# Tuning a minibinder against a bacterial PIN domain

The target was a bacterial PIN domain-containing protein, and the starting design was a minibinder of 63 residues in three helices. All structures and binding effects described here were computed, not measured.

Target sequence: MKFWDSSAILPLLVEEASTPSALGYYENNPEIVAWWGTPVECASALARLEREAKLDSTEITLALGQLAALQAAWHEVQPLDGVRQIAQRLLRLHPLRAADSLQLAAALLVCEHRPKGWQFVCLDTRLSLAAEREGFMVIRNFAD

Starting design: MTLEELVERHREGTPEERKEYMKLFIEIPEQPLKDADPSDDDGRRRLESRLRHFKAVYKVRNQ

A model of the two together, with the target as the first chain:
Amino acid sequence: MKFWDSSAILPLLVEEASTPSALGYYENNPEIVAWWGTPVECASALARLEREAKLDSTEITLALGQLAALQAAWHEVQPLDGVRQIAQRLLRLHPLRAADSLQLAAALLVCEHRPKGWQFVCLDTRLSLAAEREGFMVIRNFAD
Amino acid sequence: MTLEELVERHREGTPEERKEYMKLFIEIPEQPLKDADPSDDDGRRRLESRLRHFKAVYKVRNQ
């Protein structure tokens, strides 16, 4: 099972240095488990790119369409009370932003606190280290 | 149909409707690319990138 952080989804939506590797990895590993908040995190990143004039409104709308297509096929972890409780604990253990703690908490909840056999797909260094310390195999740079 | 309406309908649609709308997401970048100004290298590159992104998802979902 593969849990995808929003940092790993974003290269599937817009062209970045990691996009060729991301698309190749996705084609060979199409099963996605994702956090309920991931679409909001992606929309935030897209809005920032628009403000920076790196994407226009048509490109943003196309990226949102791609996100909708991915979301239609993924398994989404819902914002249950258990996710919030785990996230609050993780913030005491790891130097994470609030959004990153919810990503890792969602992954821990869906694996029922048994990360062995689960892969955490993530490009963010701080979150990757925390996921590894929680027992996940981390897929960095879409390579293992 | 506007692009925003297409995104909303795909999000709200049945599985059968979503498959049909997914075809339209592929057609959106294909048509402008066919009609693109040959001298606009950046515009063509952006459309080619978009097509690459949609084709990857379509290929996976239809295998």
């Amino acid at each position: 099972m593969k849990f995808w952080d929003s940092s790993a989804i974003l290269p599937l939506l817009v062209e970045e240095a990691s996009t060729p590797s991301a698309l190749g990895y996705y084609e060979n590993n199409p099963e996605i488990v994702a956090w309920w908040g991931t679409p909001v995190e992606c929309a935030s990143a897209l809005a920032r790119l628009e403000r920076e004039a790196k994407l226009d409104s048509t490109e943003i709308t196309l990226a949102l369409g791609q996100l909708a297509a991915l979301q239609a096929a993924w398994h989404e972890v819902q914002p249950l009370d258990g996710v919030r409780q785990i996230a609050q604990r993780l913030l005491r253990l790891h130097p994470l932003r609030a959004a990153d703690s919810l990503q890792l908490a969602a992954a821990l909840l869906v694996c029922e606190h048994r990360p062995k056999g689960w892969q955490f797909v993530c490009l963010d260094t701080r979150l990757s280290l925390a996921a590894e310390r929680e027992g996940f195999m981390v897929i960095r740079n879409f390579a293992d | 149909m506007t692009l925003e309406e297409l995104v909303e309908r795909h999000r709200e649609g049945t599985p059968e409707e979503r498959k049909e709308y997914m075809k339209l997401f592929i057609e959106i970048p294909e048509q402008p690319l066919k009609d693109a100004d040959p001298s606009d290298d950046d515009g063509r590159r952006r459309l080619e990138s978009r097509l690459r992104h949609f084709k990857a998802v379509y290929k996976v979902r239809n295998q």

The binder's first two helices lay against a target surface running from Thr61 to Ala72, rich in small side chains. Its third helix reached across target Leu62 and Gln66 to Glu15, Tyr26 and Glu27. Each variant was made from the baseline, the best design up to that point. Changed residues always belong to the binder.

## 1. Phe25 and Arg50

Serine went in place of Phe25, which covered target Gly65, and glutamate in place of Arg50, which touched target Leu62 and Ala63 and hydrogen-bonded to the Leu13 backbone. The pair was predicted to be deleterious, and no reliable pose emerged. Losing the ring or putting an acid near target Glu59 could have been responsible.

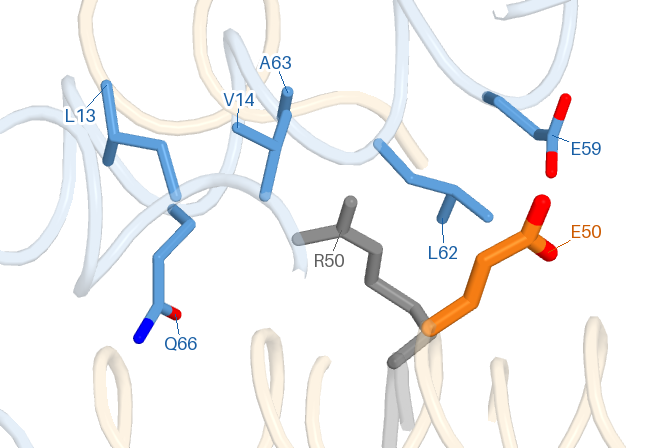
Glutamate (orange) in place of Arg50 (gray), overlaid on the earlier pose, with target Leu13, Glu59, Leu62 and Ala63 in blue. These views use one predicted model apiece and draw its polar contacts as dashes; the description keeps to bonds found in a majority of the models.

## 2. Arg18 and Arg46

This variant had tryptophan in place of Arg18, which rested on target Ala72, and proline in place of Arg46, the salt-bridge partner of target Glu59. It was predicted to diminish binding. Its placement was uncertain; proline may have disrupted the third helix, though tryptophan could share the blame.

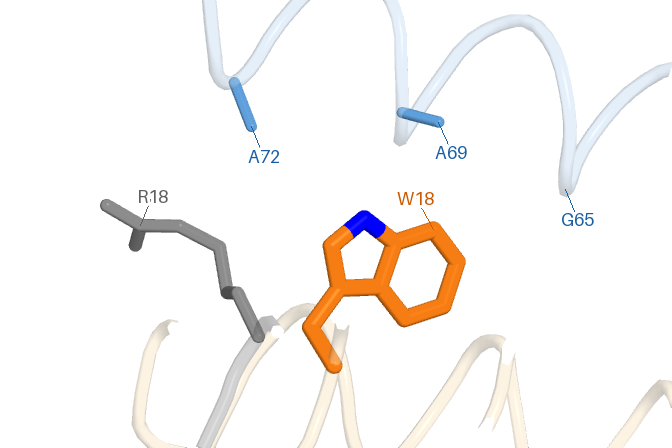
Tryptophan in place of Arg18, near target Ala69 and Ala72.

## 3. Gly43 and Arg61

Arginine went in place of Gly43, which had no stable contact, and leucine in place of Arg61, which hydrogen-bonded to the backbone of target Ala69. Together they were predicted to boost binding, and both were kept.

Arg43 formed a salt bridge with target Asp56, Leu61 grazed target Ala73, and the first helix's contacts moved toward target Ala72. Either the charge pair or a nonpolar side chain beside the alanines may have helped.

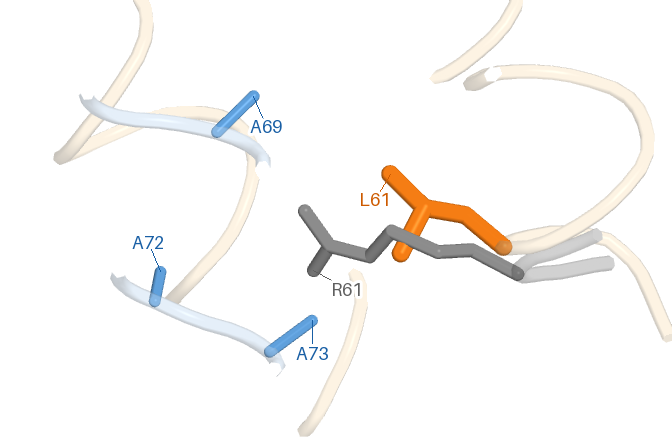
Leucine in place of Arg61, beside target Ala69, Ala72 and Ala73.

## 4. Leu47

Phenylalanine in place of Leu47, which only brushed target Glu59 and Leu62, was predicted to be deleterious. The ring settled on Leu62, but other contacts disappeared, including binder Arg52's salt bridge to target Glu15. The added bulk perhaps disturbed the fit nearby.

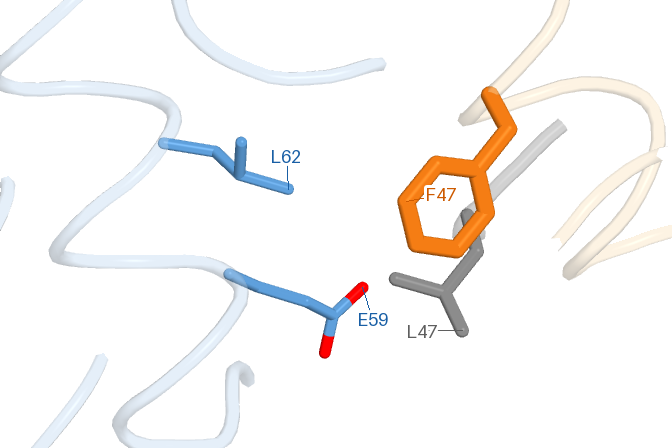
Phenylalanine in place of Leu47, with target Glu59 and Leu62.

## 5. Arg11

Binder Arg11 hydrogen-bonded to the backbone of target Ala72. Phenylalanine in its place was predicted to diminish binding. The ring cannot donate that hydrogen bond, but without a dependable pose this explanation remained tentative.

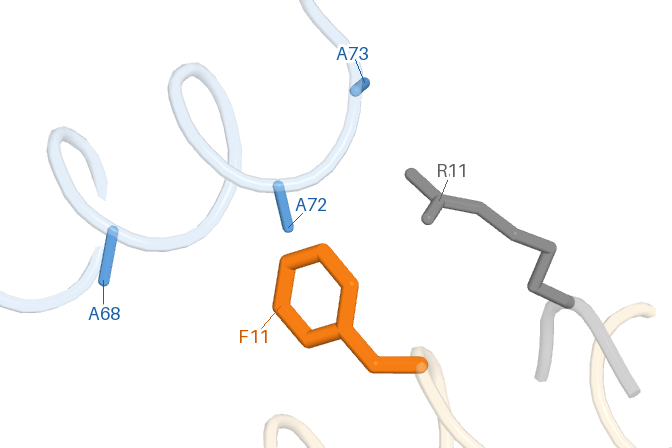
Phenylalanine in place of Arg11, overlaid on the earlier pose near target Ala68, Ala72 and Ala73.

## 6. Ala56 and Val60

Serine went in place of Ala56, which touched target Glu27, and alanine in place of Val60, which sat on target Tyr26 and Pro30. The predicted effect was deleterious. Ser56 gained a hydrogen bond to Glu27, while Ala60 no longer reached Pro30. The lost packing may have outweighed a polar bond that had to compete with water.

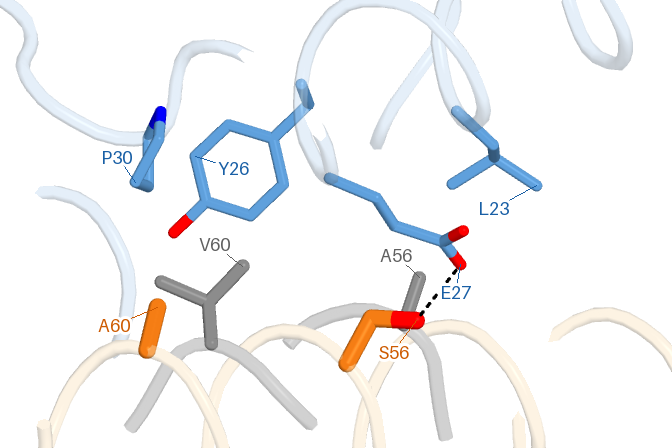
Serine in place of Ala56 and alanine in place of Val60, against target Tyr26, Glu27 and Pro30.

## 7. Pro29 and His53

This variant put threonine in place of Pro29, which skimmed target Leu62, and glycine in place of His53. The histidine touched target Leu12, Leu13, Thr19 and Leu23, and hydrogen-bonded to target Pro11 and Gln66. The pair was predicted to be beneficial and joined the baseline.

Thr29 had no lasting contact, and Gly53 kept only its backbone hydrogen bond to Gln66. The binder shifted, bringing its Leu3 and Glu4 onto target Thr61. Removing the histidine plausibly let the helices seat better, although the two changes were not separated.

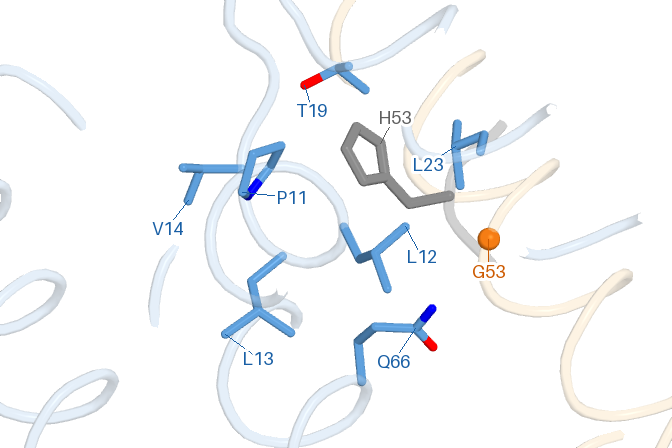
Glycine in place of His53, among target Leu12, Leu13, Thr19, Leu23 and Gln66.

## 8. Arg18 and Phe54

Aspartate went in place of Arg18, still on target Ala72, and tyrosine in place of Phe54, which lay against target Leu62 and Gln66. This variant was predicted to be strongly deleterious and could not be placed with confidence. A short acid may suit the alanine surface poorly, and the added hydroxyl may have been hard to accommodate.

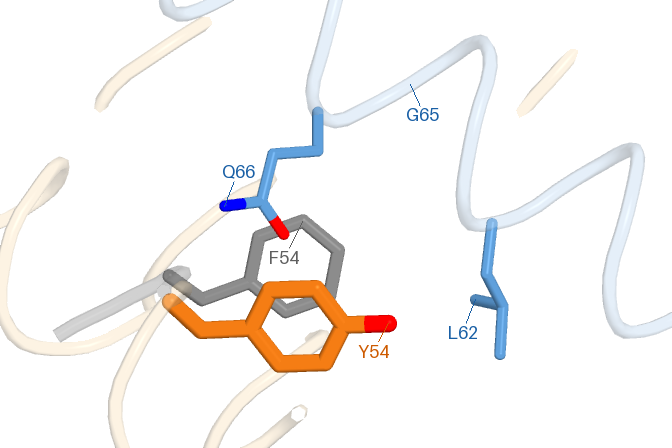
Tyrosine in place of Phe54, near target Leu62, Gly65 and Gln66.

## 9. Arg18 and Ser49

Glutamine in place of Arg18, at target Ala72, came with glycine in place of Ser49, at target Glu15. The combination was predicted to diminish binding. Both contacts became marginal, and nearby salt bridges rearranged. Reduced packing or a more flexible helix could account for the loss.

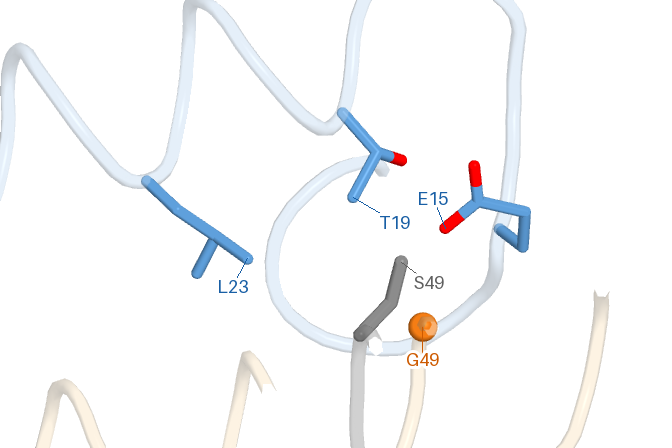
Glycine in place of Ser49, with target Glu15, Thr19 and Leu23.

## 10. Leu3 and Ala56

Serine went in place of Leu3, which covered target Thr61 and Leu62, and phenylalanine in place of Ala56, now against target Tyr26. Binding was predicted to diminish sharply, with no trustworthy pose. Serine gave up nonpolar surface and phenylalanine may have been too large, but their shares were unclear.

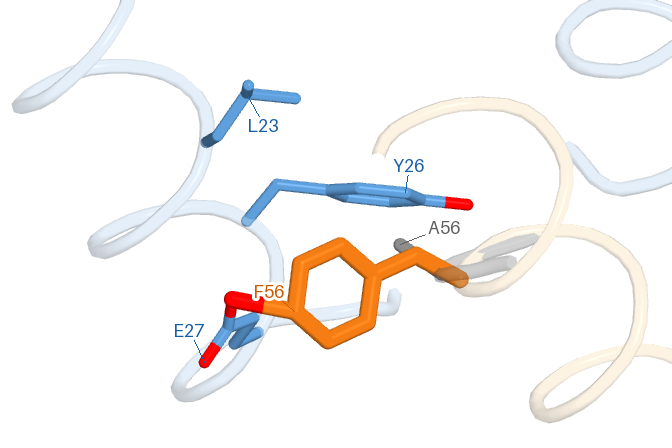
Phenylalanine in place of Ala56, beside target Leu23, Tyr26 and Glu27.

## 11. Ser49 and Arg50

This variant had asparagine in place of Ser49, at target Glu15, and serine in place of Arg50, which spanned target Leu13, Leu62 and Ala63. It was predicted to be neutral, so the baseline stayed.

Asn49 met target Thr19, and Ser50 only grazed Leu62. New packing elsewhere, including binder Phe54 on target Gly65, may have offset the arginine's lost contacts.

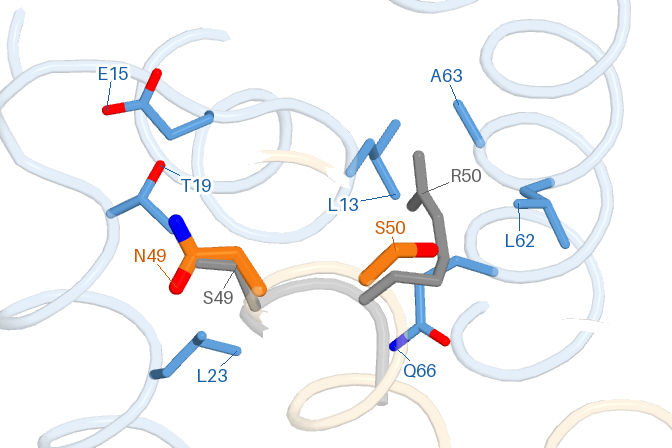
Asparagine in place of Ser49 and serine in place of Arg50, with target Leu13, Glu15, Thr19 and Leu62.

## 12. Phe54

Tyrosine in place of Phe54, the ring on target Leu62 and Gln66, now appeared alone. It was predicted to be deleterious, though less so than variant 8. Tyr54 kept Gln66 but traded packing on Leu62 for a hydrogen bond to its backbone, which probably did not repay the cost of taking the hydroxyl out of water.

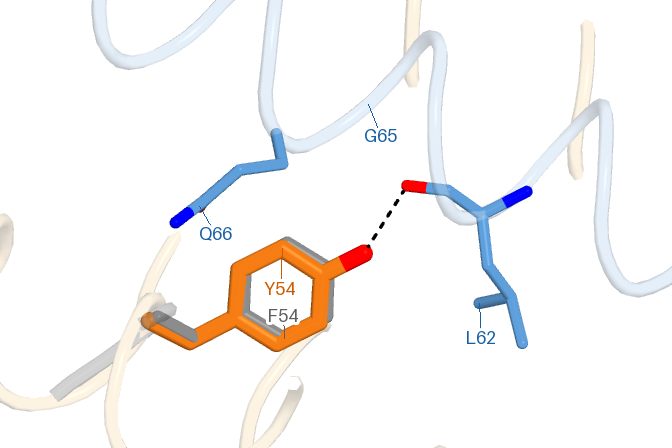
Tyrosine in place of Phe54, against target Leu62, Gly65 and Gln66.

## 13. Gly53

Binder Gly53 hydrogen-bonded through its backbone to target Gln66. Serine in its place was predicted to diminish binding. Ser53 kept that bond and touched target Leu23, but binder Arg45 lost its salt bridge to target Glu15, and binder Ala56 left target Tyr26. Even a small side chain seemed to hinder the helix's seating.

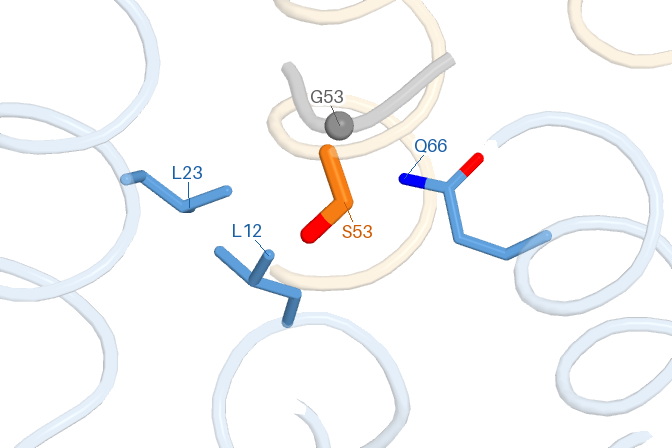
Serine in place of Gly53, with target Leu12, Leu23 and Gln66.

## 14. Val7 and Ile28

Alanine went in place of Val7, which rested on target Gly65, and leucine in place of Ile28, which scarcely reached target Leu62. The predicted effect was neutral, and neither was kept. Ala7 brushed target Ala68 and Gln71, while Leu28 stayed peripheral, suggesting some tolerance at both positions.

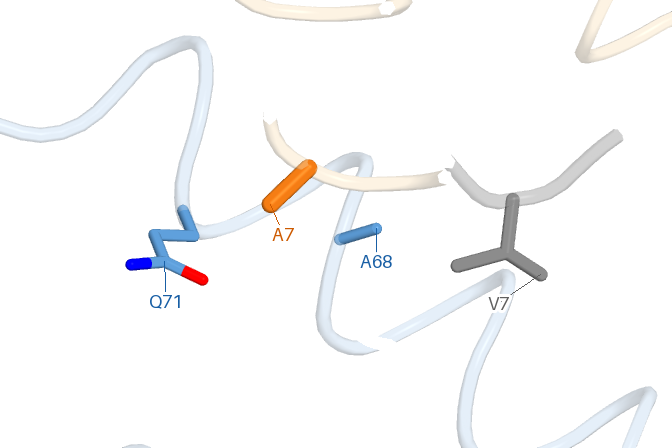
Alanine in place of Val7, near target Ala68 and Gln71, with the old binder overlaid on the new pose.

## 15. Leu3 and Arg52

Methionine in place of Leu3, on target Thr61 and Leu62, accompanied tyrosine in place of Arg52, which touched target Leu23 and formed a salt bridge with Glu27. The pair was predicted to be deleterious.

Both kept their partners, but the salt bridge became a hydrogen bond, and binder Glu4 and Ala56 lost packing. The missing charge pair or a looser fit could explain the result.

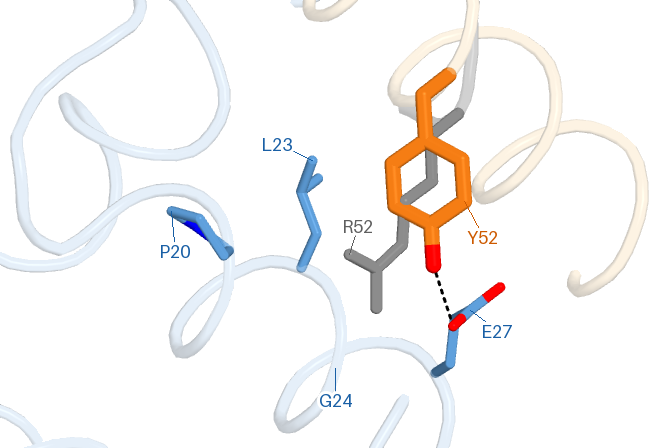
Tyrosine in place of Arg52, beside target Leu23 and Glu27.

## 16. His10

Binder His10 lay on target Ala68 and Ala69. Phenylalanine in its place was predicted to boost binding greatly and entered the baseline.

Phe10 covered both alanines and reached target Ala72. Binder Leu61 also settled onto target Ala72 and Ala73, and binder Glu4 hydrogen-bonded to target Thr61. The larger, nonpolar ring probably matched this patch of methyl groups better than polar histidine did.

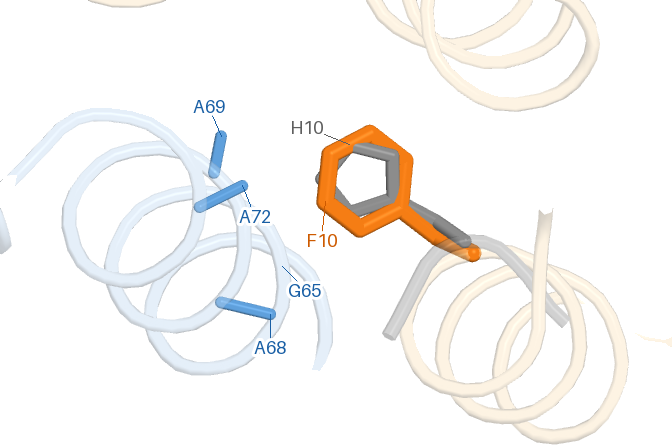
Phenylalanine in place of His10, over target Ala68, Ala69 and Ala72.

## 17. Arg46 and Leu61

Lysine went in place of Arg46, which touched target Glu15 and paired with Glu59, and phenylalanine in place of Leu61, on target Ala72 and Ala73. The variant was predicted to be neutral and was not carried forward. Lys46 kept Glu15 but lost the salt bridge, while Phe61 covered the same alanines. Either that bridge mattered little or the ring compensated.

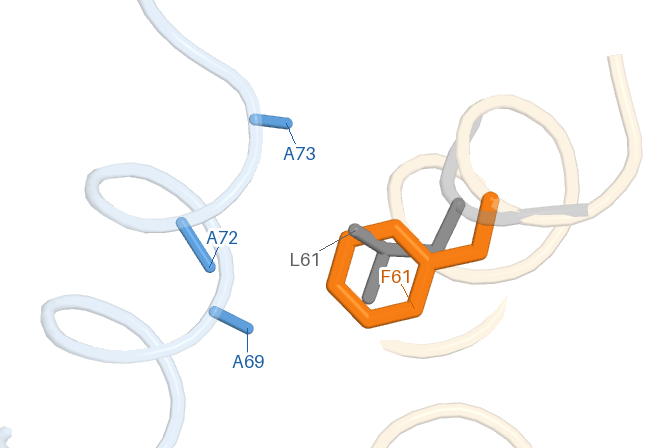
Phenylalanine in place of Leu61, with target Ala69, Ala72 and Ala73.

## What this target wants

The best design was variant 16, predicted to bind far better than the start, with a confidently modelled interface. It carried Phe10, Thr29, Arg43, Gly53 and Leu61.

Final design: MTLEELVERFREGTPEERKEYMKLFIEITEQPLKDADPSDDDRRRRLESRLRGFKAVYKVLNQ

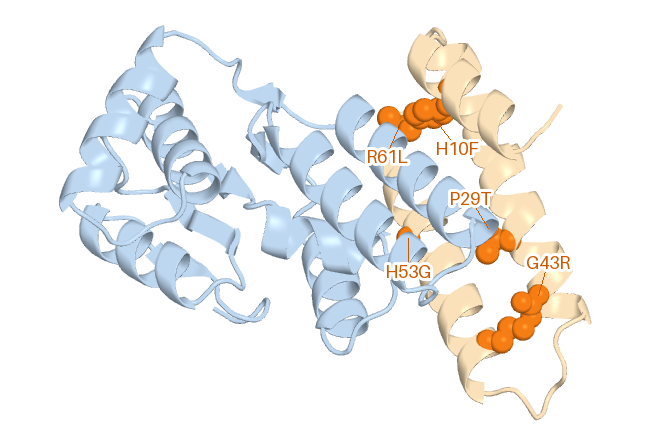
The final complex, with the target pale blue, the binder pale orange and side chains that differ from the start as orange spheres.

The predictions favor nonpolar cover for the target's alanine-rich helix. The clearest evidence was for binder Phe10, with leucine or phenylalanine at position 61 alongside it. Binder Phe54 on target Leu62 was preferred to tyrosine, and glycine to serine at position 53, where space appears tight.

Paired changes suggest, less firmly, keeping binder Leu3, Phe25 and Val60 for packing, a small Ala56, the long Arg18 over target Ala72, and a positive Arg52 facing target Glu27. Binder positions 7, 28, 46, 49 and 50 tolerated some substitutions.

The predictions disfavor phenylalanine at binder positions 11 and 47 and, more tentatively, bulk at 56, proline at 46 and acids at 18 or 50. New hydrogen bonds were no guarantee of improvement, and the favored binder combines close-seated helices with nonpolar side chains over the target's small residues.